# Changing a nanobody against lysozyme, residue by residue

The target is a lysozyme from Enterobacteriaceae: MLNVERRLAACAPVEMPPRVYDALVSFTFNVGAGAACRSTLVSFIKRKQWPQACGQLTRWVYVNGVKNAGLENRRVREKAWCMKGLP

The starting binder is a nanobody (VHH): QVQLQESGGGTVQPGGSLKLSCSAAPEISDSLRSVGWFRQAPGQEREFVAGIYRFPGITYYADSVKGRFTISRDNAMNAVYLQMNSVKAEDTAVYYCAAARRYGNLRREEDYDYWGQGTQVTVSS

Modelled complex:
């Protein structure tokens, strides 16, 4: 079990669609469990509001206040995967 | 009832290249989170070669193949590939694909739920 999964189990102890979980794990690995657990994204996860949670991913595209193309591309892929898993 | 199937094995000259493929049955394809390649040479224990997590898409390699082999996957995780470049005689082995439904330790055989039957790679001049 990845360390980020242990951290997520503590701060977001809910069952979620498998692809939403995959996107969350990828996001958390990139931004860190602290930032992820404090995020609006995870607040939506805890309320099981999957479309809203998936939508939050594309807000996380900045490095030191500057939009980063690499992060933007990663978030688009994560959001697409997340949305494909919705009922 | 084949769950994973390897293909692409064969004979290749030292320094050459070969691409292996691993296909998952549609029934399990969407559930897979980890895929690994292992190999077994005659008289040796099976050893880890390379592995990949579905997300975040991180890859891992055995030291003996770093820089020469590349593991990759398609978007749906329906197929996983092992690109073998700059092959050496010591790469001769049966190559096995393995897959798991969880994010386990990619290097541990015990963490995989499904195994292919293997494909022979022979490096010879």
């Amino acid at each position: 079990m990845l360390n980020v999964e242990r951290r997520l189990a503590a701060c977001a102890p809910v069952e979620m669609p498998p692809r939403v979980y995959d996107a969350l794990v990828s996001f958390t690995f990139n931004v860190g469990a602290g930032a992820a657990c404090r995020s609006t994204l995870v607040s939506f996860i805890k309320r099981k509001q999957w479309p809203q949670a998936c939508g939050q991913l594309t807000r996380w595209v900045y490095v030191n206040g500057v939009k980063n193309a690499g992060l933007e591309n990663r978030r688009v892929r994560e959001k697409a995967w997340c949305m494909k898993g919705l009922p | 009832q084949v769950q994973l199937q390897e293909s692409g094995g064969g004979t290749v000259q030292p320094g050459g290249s070969l691409k292996l493929s691993c296909s998952a049955a549609p029934e399990i394809s969407d559930s897979l989170r980890s895929v690994g390649w292992f190999r077994q040479a005659p008289g040796q224990e099976r050893e880890f070669v390379a592995g990949i997590y579905r997300f975040p898409g991180i890859t891992y390699y055995a030291d003996s193949v770093k820089g020469r082999f590349t593991i990759s996957r398609d978007n749906a995780m329906n197929a996983v590939y092992l690109q073998m470049n700059s092959v050496k005689a010591e790469d001769t082995a049966v190559y096995y694909c393995a897959a798991a439904r969880r994010y386990g330790n990619l290097r541990r055989e015990e963490d995989y739920d499904y195994w292919g039957q293997g494909t022979q790679v022979t490096v010879s001049s």

The site on the target includes loop residues M1 and L2 and a helical surface made of E5, P18, R19, Y21, D22, V25, S26, F29, R74, R77, W81 and K84. Numbering runs sequentially along each chain and follows no antibody scheme.

At the start, the nanobody's CDR1 forms salt bridges from D30 to target R19 and from R33 to target D22. In CDR2, Y53 rests against target L2, F55 against S26 and W81, P56 against S26, and I58 against F29. In CDR3, Y103 lies across target L2, E5, Y21 and D22, with a hydrogen bond to D22. All structures and binding effects here are computed, and none has been checked by experiment.

## I58K

What happens when lysine replaces the hydrophobic I58 in CDR2? The predicted effect is positive. Isoleucine lies against target F29, whereas lysine finds no steady partner, and binder Y53 and P56 lose their packing too. In return, binder R33 meets target Y21, and the backbones of Y103 and G104 hydrogen-bond to target E5. The benefit may come from this redistribution of contacts. I58K is kept in the working design, the best so far and the base for the next change.

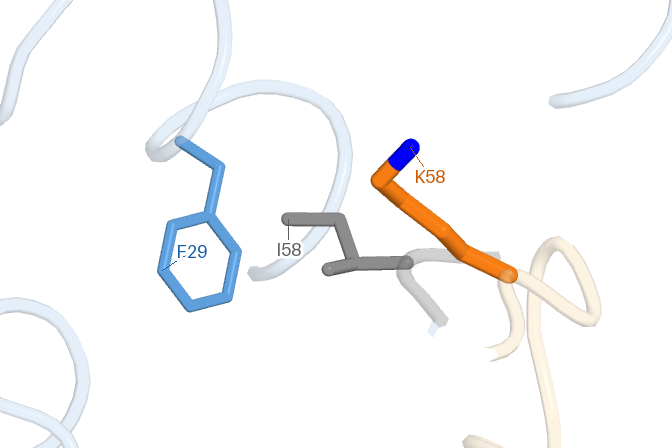
I58K beside target F29, with the old side chain in gray, the new one in orange and the target in blue. Only one of the repeated predictions is pictured each time, with dashes for its possible hydrogen bonds; some don't hold up in repeat predictions, and the text doesn't count them.

## F55H

Can histidine stand in for F55 in CDR2? This design is expected to be a much weaker binder. Phenylalanine now spreads over target D22, S26, R77, E78 and W81, but with histidine the nanobody cannot be placed reliably. In this version of the loop, a smaller, more polar ring may be unable to replace that packing. F55 stays.

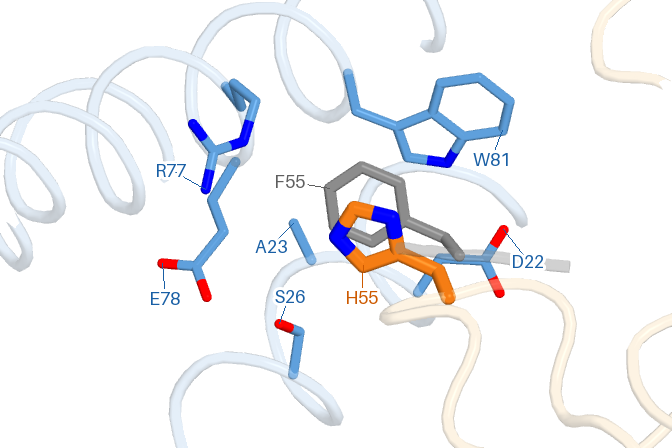
F55H among target D22, A23, S26, R77, E78 and W81.

## Y53E

What does glutamate do in place of Y53, also in CDR2? The predicted effect is strongly negative, and no dependable binding pose emerges. Y53 has no steady target contact in the working design, so lost packing cannot explain this. The ring may support the loop's shape, or a negative charge may be poorly tolerated here.

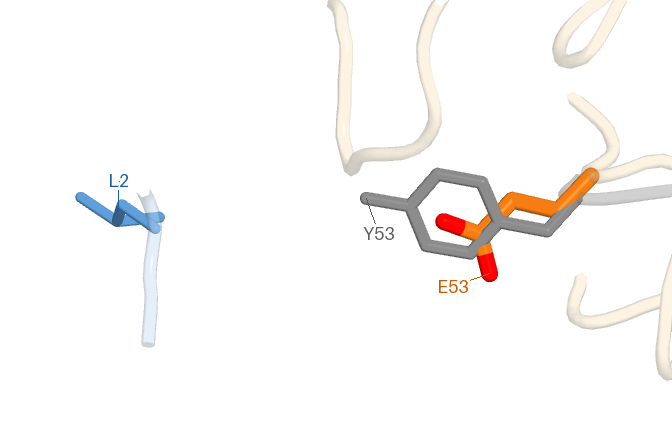
Y53E shown with target L2.

## R33Q

How does the nanobody fare with glutamine instead of R33 in CDR1? It is expected to be a far weaker binder. Arginine leans on target Y21 and forms a salt bridge with D22, while the glutamine design has an uncertain pose. Glutamine can donate hydrogen bonds, but it lacks the reach and positive charge that probably matter beside this acid.

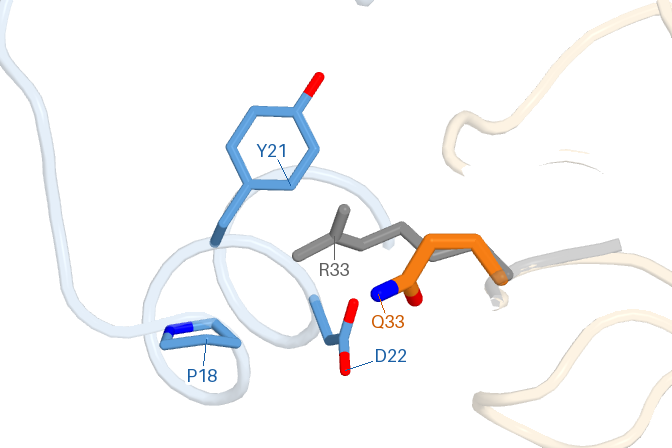
R33Q laid onto the working design's pose, with target P18, Y21 and D22.

## R54Y

What if another arginine, R54 in CDR2, becomes tyrosine? The predicted effect is negative. In the working design, R54 forms a salt bridge with target D22 and rests on W81. Tyrosine holds neither contact, and the packing of binder R33 moves from target Y21 to D22. Losing the charge pair is a plausible cost, and R54 stays.

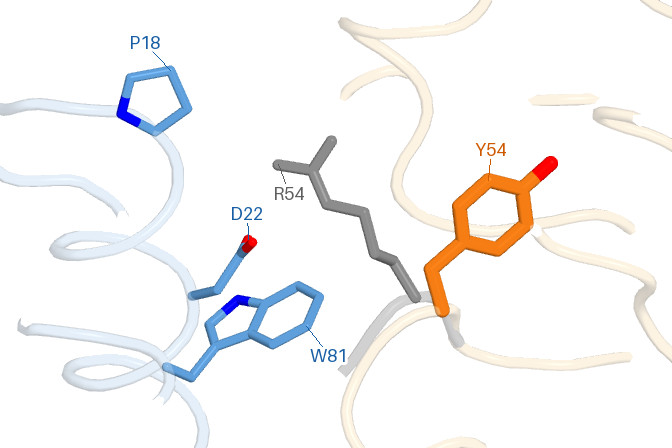
R54Y with target P18, D22 and W81.

## P56L

What follows when leucine replaces the CDR2 proline, P56? The result is expected to be a stronger binder. Proline only grazes target S26 and R77, whereas leucine settles against V25 and S26, and the pose shifts. Binder D30 gains a salt bridge to target R19, Y53 regains L2, and the F55 backbone hydrogen-bonds to R77. Meanwhile, binder R54 leaves target D22 and W81, and Y103 loses its backbone bond to E5.

Proline restricts the backbone, so removing it may matter as much as adding leucine. The working design now carries I58K/P56L.

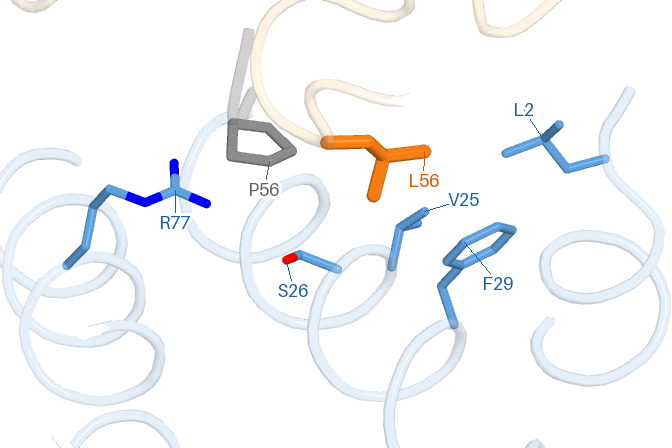
P56L with target L2, V25, S26, F29 and R77.

## K58W

Does tryptophan suit binder position 58? The predicted effect of K58W is negative. In the shifted pose, lysine lies against target F29, and tryptophan touches both F29 and L2. A backbone hydrogen bond between binder Y103 and target M1 disappears, though that need not be the cause. Covering more hydrophobic surface does not by itself improve a design.

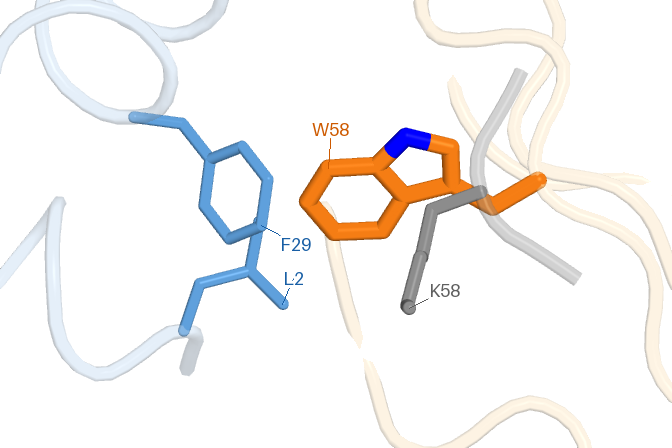
K58W beside target L2 and F29.

## L56F

And phenylalanine at binder position 56? L56F is expected to give a weaker binder. Leucine contacts target V25 and S26, while the ring keeps S26 and trades V25 for L2 and F29. Binder F55 loses its packing against target R77, and Y103 its bond to M1. The bulky, rigid ring may disturb how the loop sits, so leucine remains.

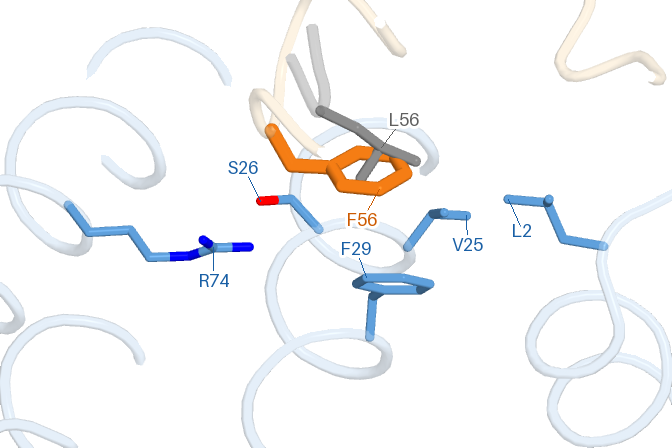
L56F with target L2, V25, S26, F29 and R74.

## Y103I

Can isoleucine take over from Y103 in CDR3? The predicted effect is strongly negative. Tyrosine fits against target L2, E5, Y21 and V25, hydrogen-bonds to D22 and pairs its backbone with that of M1. With isoleucine, there is no trustworthy pose. A short, branched hydrocarbon probably cannot reproduce the combination of a broad ring and a polar tip.

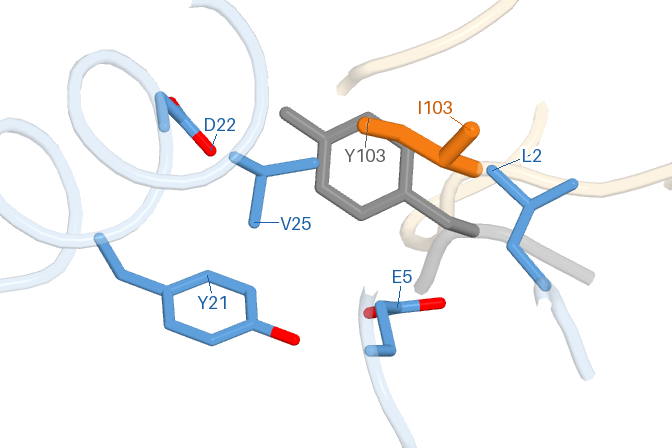
Y103I among target L2, E5, Y21, D22 and V25.

## F55R

What does arginine bring to binder position 55? The predicted effect of F55R is roughly neutral. Phenylalanine contacts target D22, S26, R77, E78 and W81, and arginine keeps only W81. Binder D30 also gains packing against W81, while R33 loses a hydrogen bond to the backbone of target P18. The contacts do not explain why so much can be lost at so little cost. The working design keeps F55.

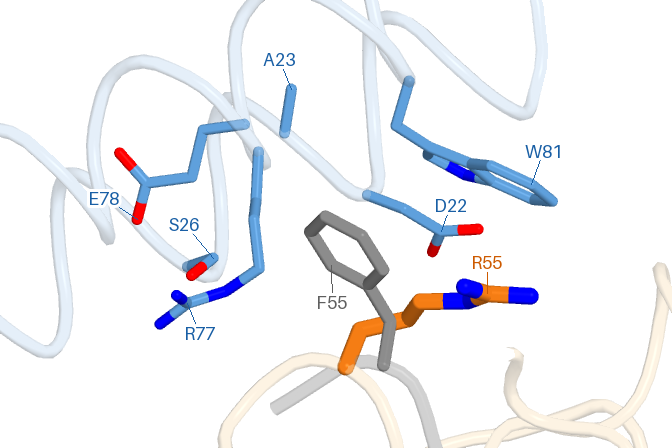
F55R with target D22, A23, S26, R77, E78 and W81.

## Y103N

Would polar asparagine serve at binder position 103? Y103N is expected to give a much weaker binder, with no well-defined placement on the target. Asparagine can form hydrogen bonds, but it is probably too short to reach target D22 while covering L2, E5, Y21 and V25. Together with Y103I, this suggests that neither hydrophobicity nor polarity in a smaller side chain replaces tyrosine.

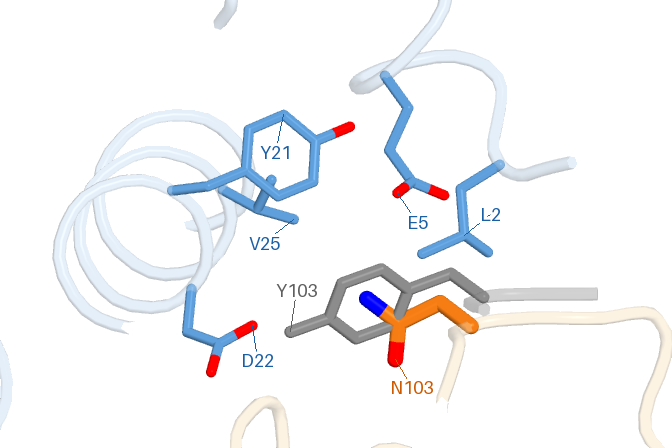
Y103N with target L2, E5, Y21, D22 and V25.

## L56A

What if L56 in CDR2 is trimmed to alanine? Predicted binding is about unchanged. Alanine touches target S26 and F29 in place of V25 and S26, binder Y53 also reaches F29, and Y103 loses its bond to target M1. Since so small a residue matches leucine, the earlier gain may owe most to removing proline. L56 is retained.

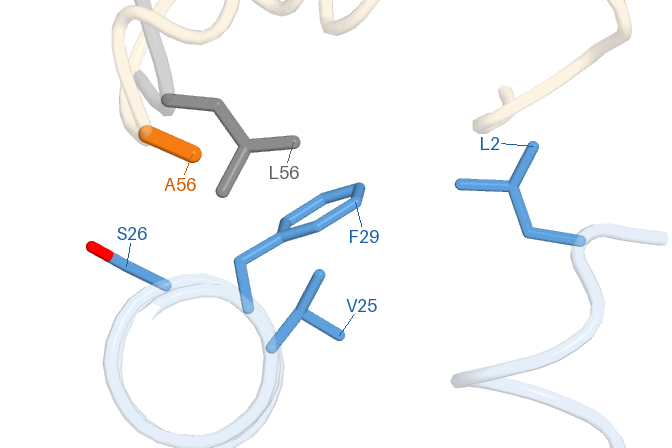
L56A beside target L2, V25, S26 and F29.

## K58H

How does histidine compare with K58 in CDR2? The predicted effect is strongly negative. Both side chains rest against target F29. The bond between binder Y103 and target M1 is lost, but L56A loses it without harm, so the contacts leave this drop unexplained. Lysine's charge or flexibility may be what isoleucine, tryptophan and histidine all fail to supply.

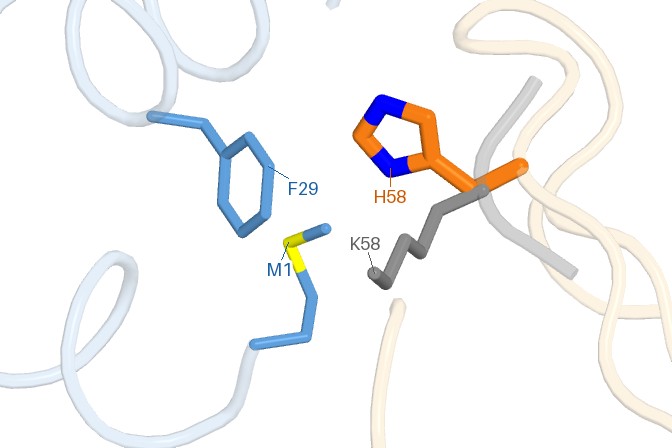
K58H with target M1 and F29.

## L106Y

What comes of exchanging L106 in CDR3 for tyrosine? This design is expected to be a far weaker binder, although neither residue steadily touches the target. Binder Y53 loses target L2, and Y103 its bond to M1. Other differences look favorable: binder G104 gains a backbone bond to target E5, and framework R73 no longer sits near the like charge of target R77. An indirect effect on loop shape is possible, but the contacts offer no clear cause.

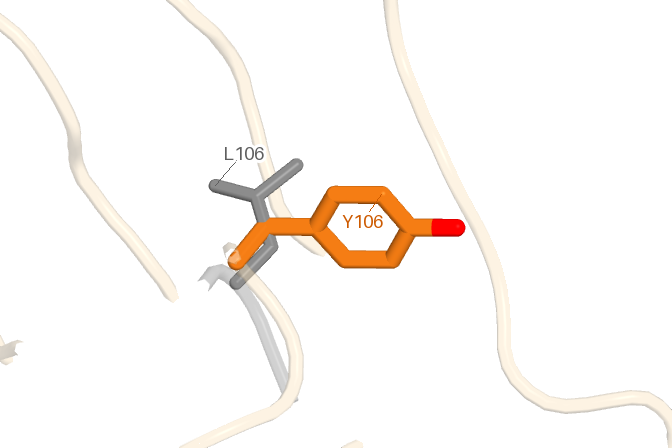
L106Y, with no target residue close enough to be drawn.

## G104Y

And tyrosine in place of G104, in the same loop? The predicted effect is strongly negative. Glycine and tyrosine each only brush target M1, and binder F55 loses its packing against target R77. That seems too little to account for the drop. Glycine may allow a backbone shape that helps position its neighbor, Y103.

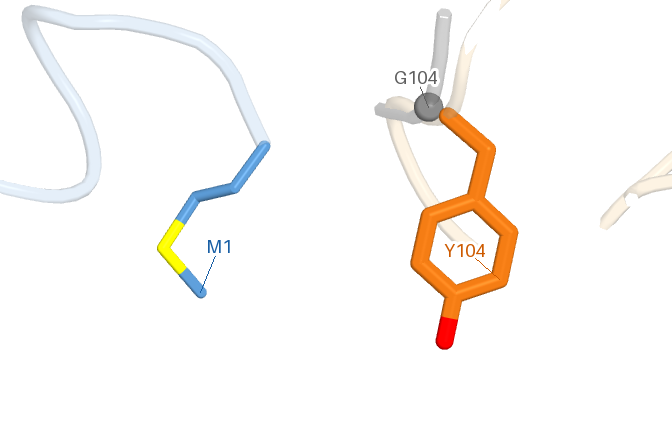
G104Y beside target M1.

## F55H with L56 present

What does F55H do now that the neighboring CDR2 residue is leucine? This time the design is expected to be a stronger binder. Histidine keeps phenylalanine's packing against target D22 and W81, gives up that against S26, R77 and E78, and adds a hydrogen bond to D22. Its backbone bonds to S26 instead of R77. Elsewhere, binder D30 meets target W81 and the L56 backbone bonds to R74, while the bonds from binder R33 to target P18 and from Y103 to M1 are lost.

The two F55H designs differ only at position 56. Removing proline plausibly lets the loop aim histidine's polar ring at D22. The working design becomes I58K/P56L/F55H.

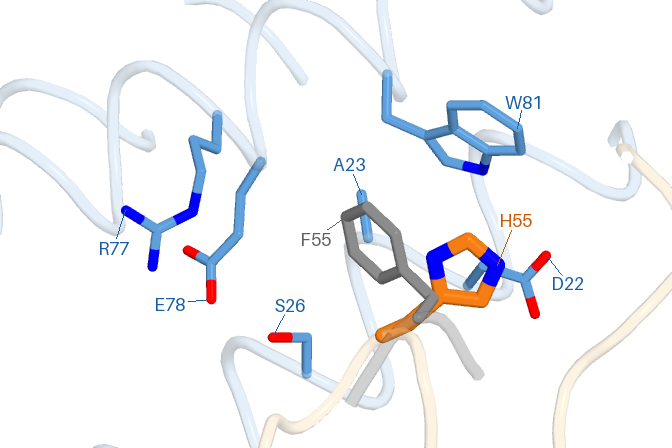
F55H shown with target D22, A23, S26, R77, E78 and W81.

## R33N

Can asparagine replace R33 in CDR1 of this working design? The predicted effect is strongly negative. Arginine still forms its salt bridge with target D22, and with asparagine the pose becomes unreliable. As with glutamine, a shorter, neutral amide seems unable to substitute for a long, positive side chain, even with H55 present.

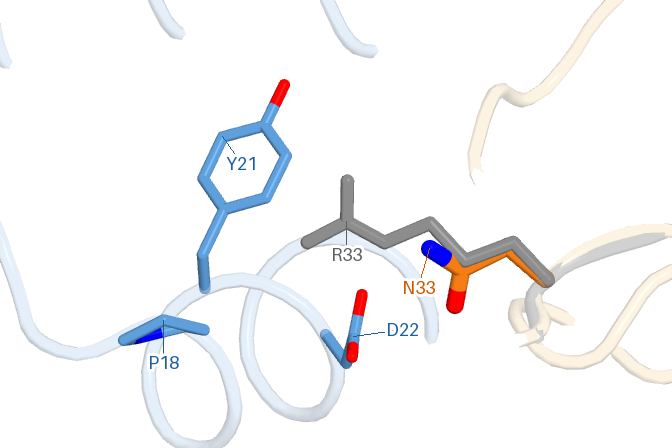
R33N laid onto the working design's pose, with target P18, Y21 and D22.

## Y53W

What about tryptophan for Y53 in CDR2? A much weaker binder is expected. Tyrosine now lies against target L2, whereas the tryptophan design finds no convincing pose. Aromatic character alone is apparently insufficient, and the larger ring system may not fit the space that tyrosine fills.

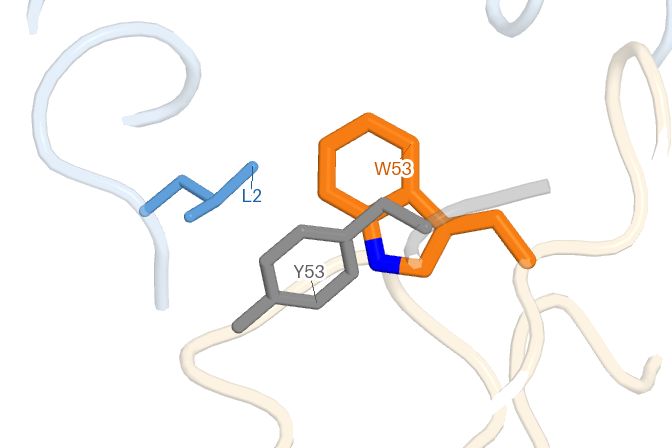
Y53W beside target L2.

## Y53D

How does aspartate fare at the same binder position? For Y53D, the predicted effect is strongly negative. The ring that meets target L2 is gone, and the nanobody's placement is uncertain. Both acids and tryptophan do poorly here, which suggests that tyrosine's particular size and shape matter, perhaps to the loop as well as to the interface.

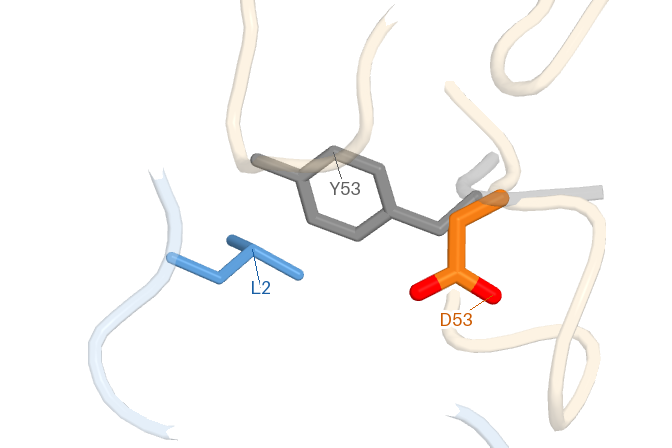
Y53D laid onto the working design's pose, with target L2.

## I58K/P56L/F55H

The best design overall carries I58K/P56L/F55H, all in CDR2. It is expected to be a much stronger binder than the start, and its interface is modeled with confidence.

Its sequence is: QVQLQESGGGTVQPGGSLKLSCSAAPEISDSLRSVGWFRQAPGQEREFVAGIYRHLGKTYYADSVKGRFTISRDNAMNAVYLQMNSVKAEDTAVYYCAAARRYGNLRREEDYDYWGQGTQVTVSS

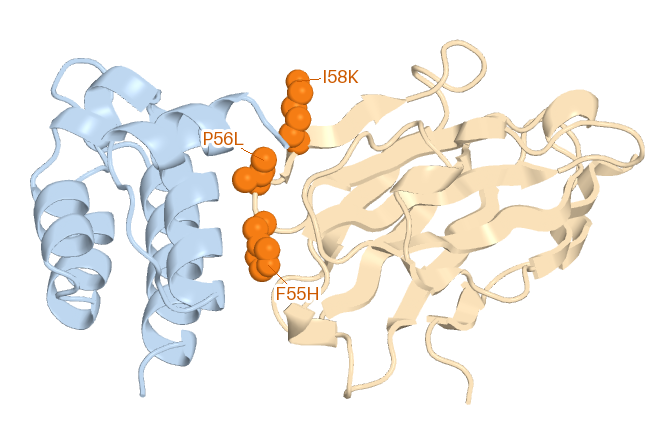
The whole final complex, with the target in pale blue, the binder in pale orange and the side chains changed by I58K/P56L/F55H as orange spheres.

## What this target wants from a binder

The predictions favor a binder organized around target D22, which takes a salt bridge from R33 and hydrogen bonds from H55 and Y103. That points to a long, positive side chain at 33 and to tyrosine at 103, whose ring also covers target L2, E5 and V25. Around this center, binder Y53 rests on target L2, and D30, which is never varied, pairs with R19 and touches W81.

In CDR2, the predictions favor leucine or alanine at 56 over proline or phenylalanine, and lysine at 58, beside target F29. Histidine at 55 is favored with leucine at 56 and strongly disfavored with proline there, so these positions are best judged together.

The changes to avoid, by these predictions, are neutral amides at 33, acids or tryptophan at 53, and isoleucine or asparagine at 103. New aromatic rings at 54, 56, 58, 104 and 106 also lower predicted binding in every case tried, even where they touch more of the target.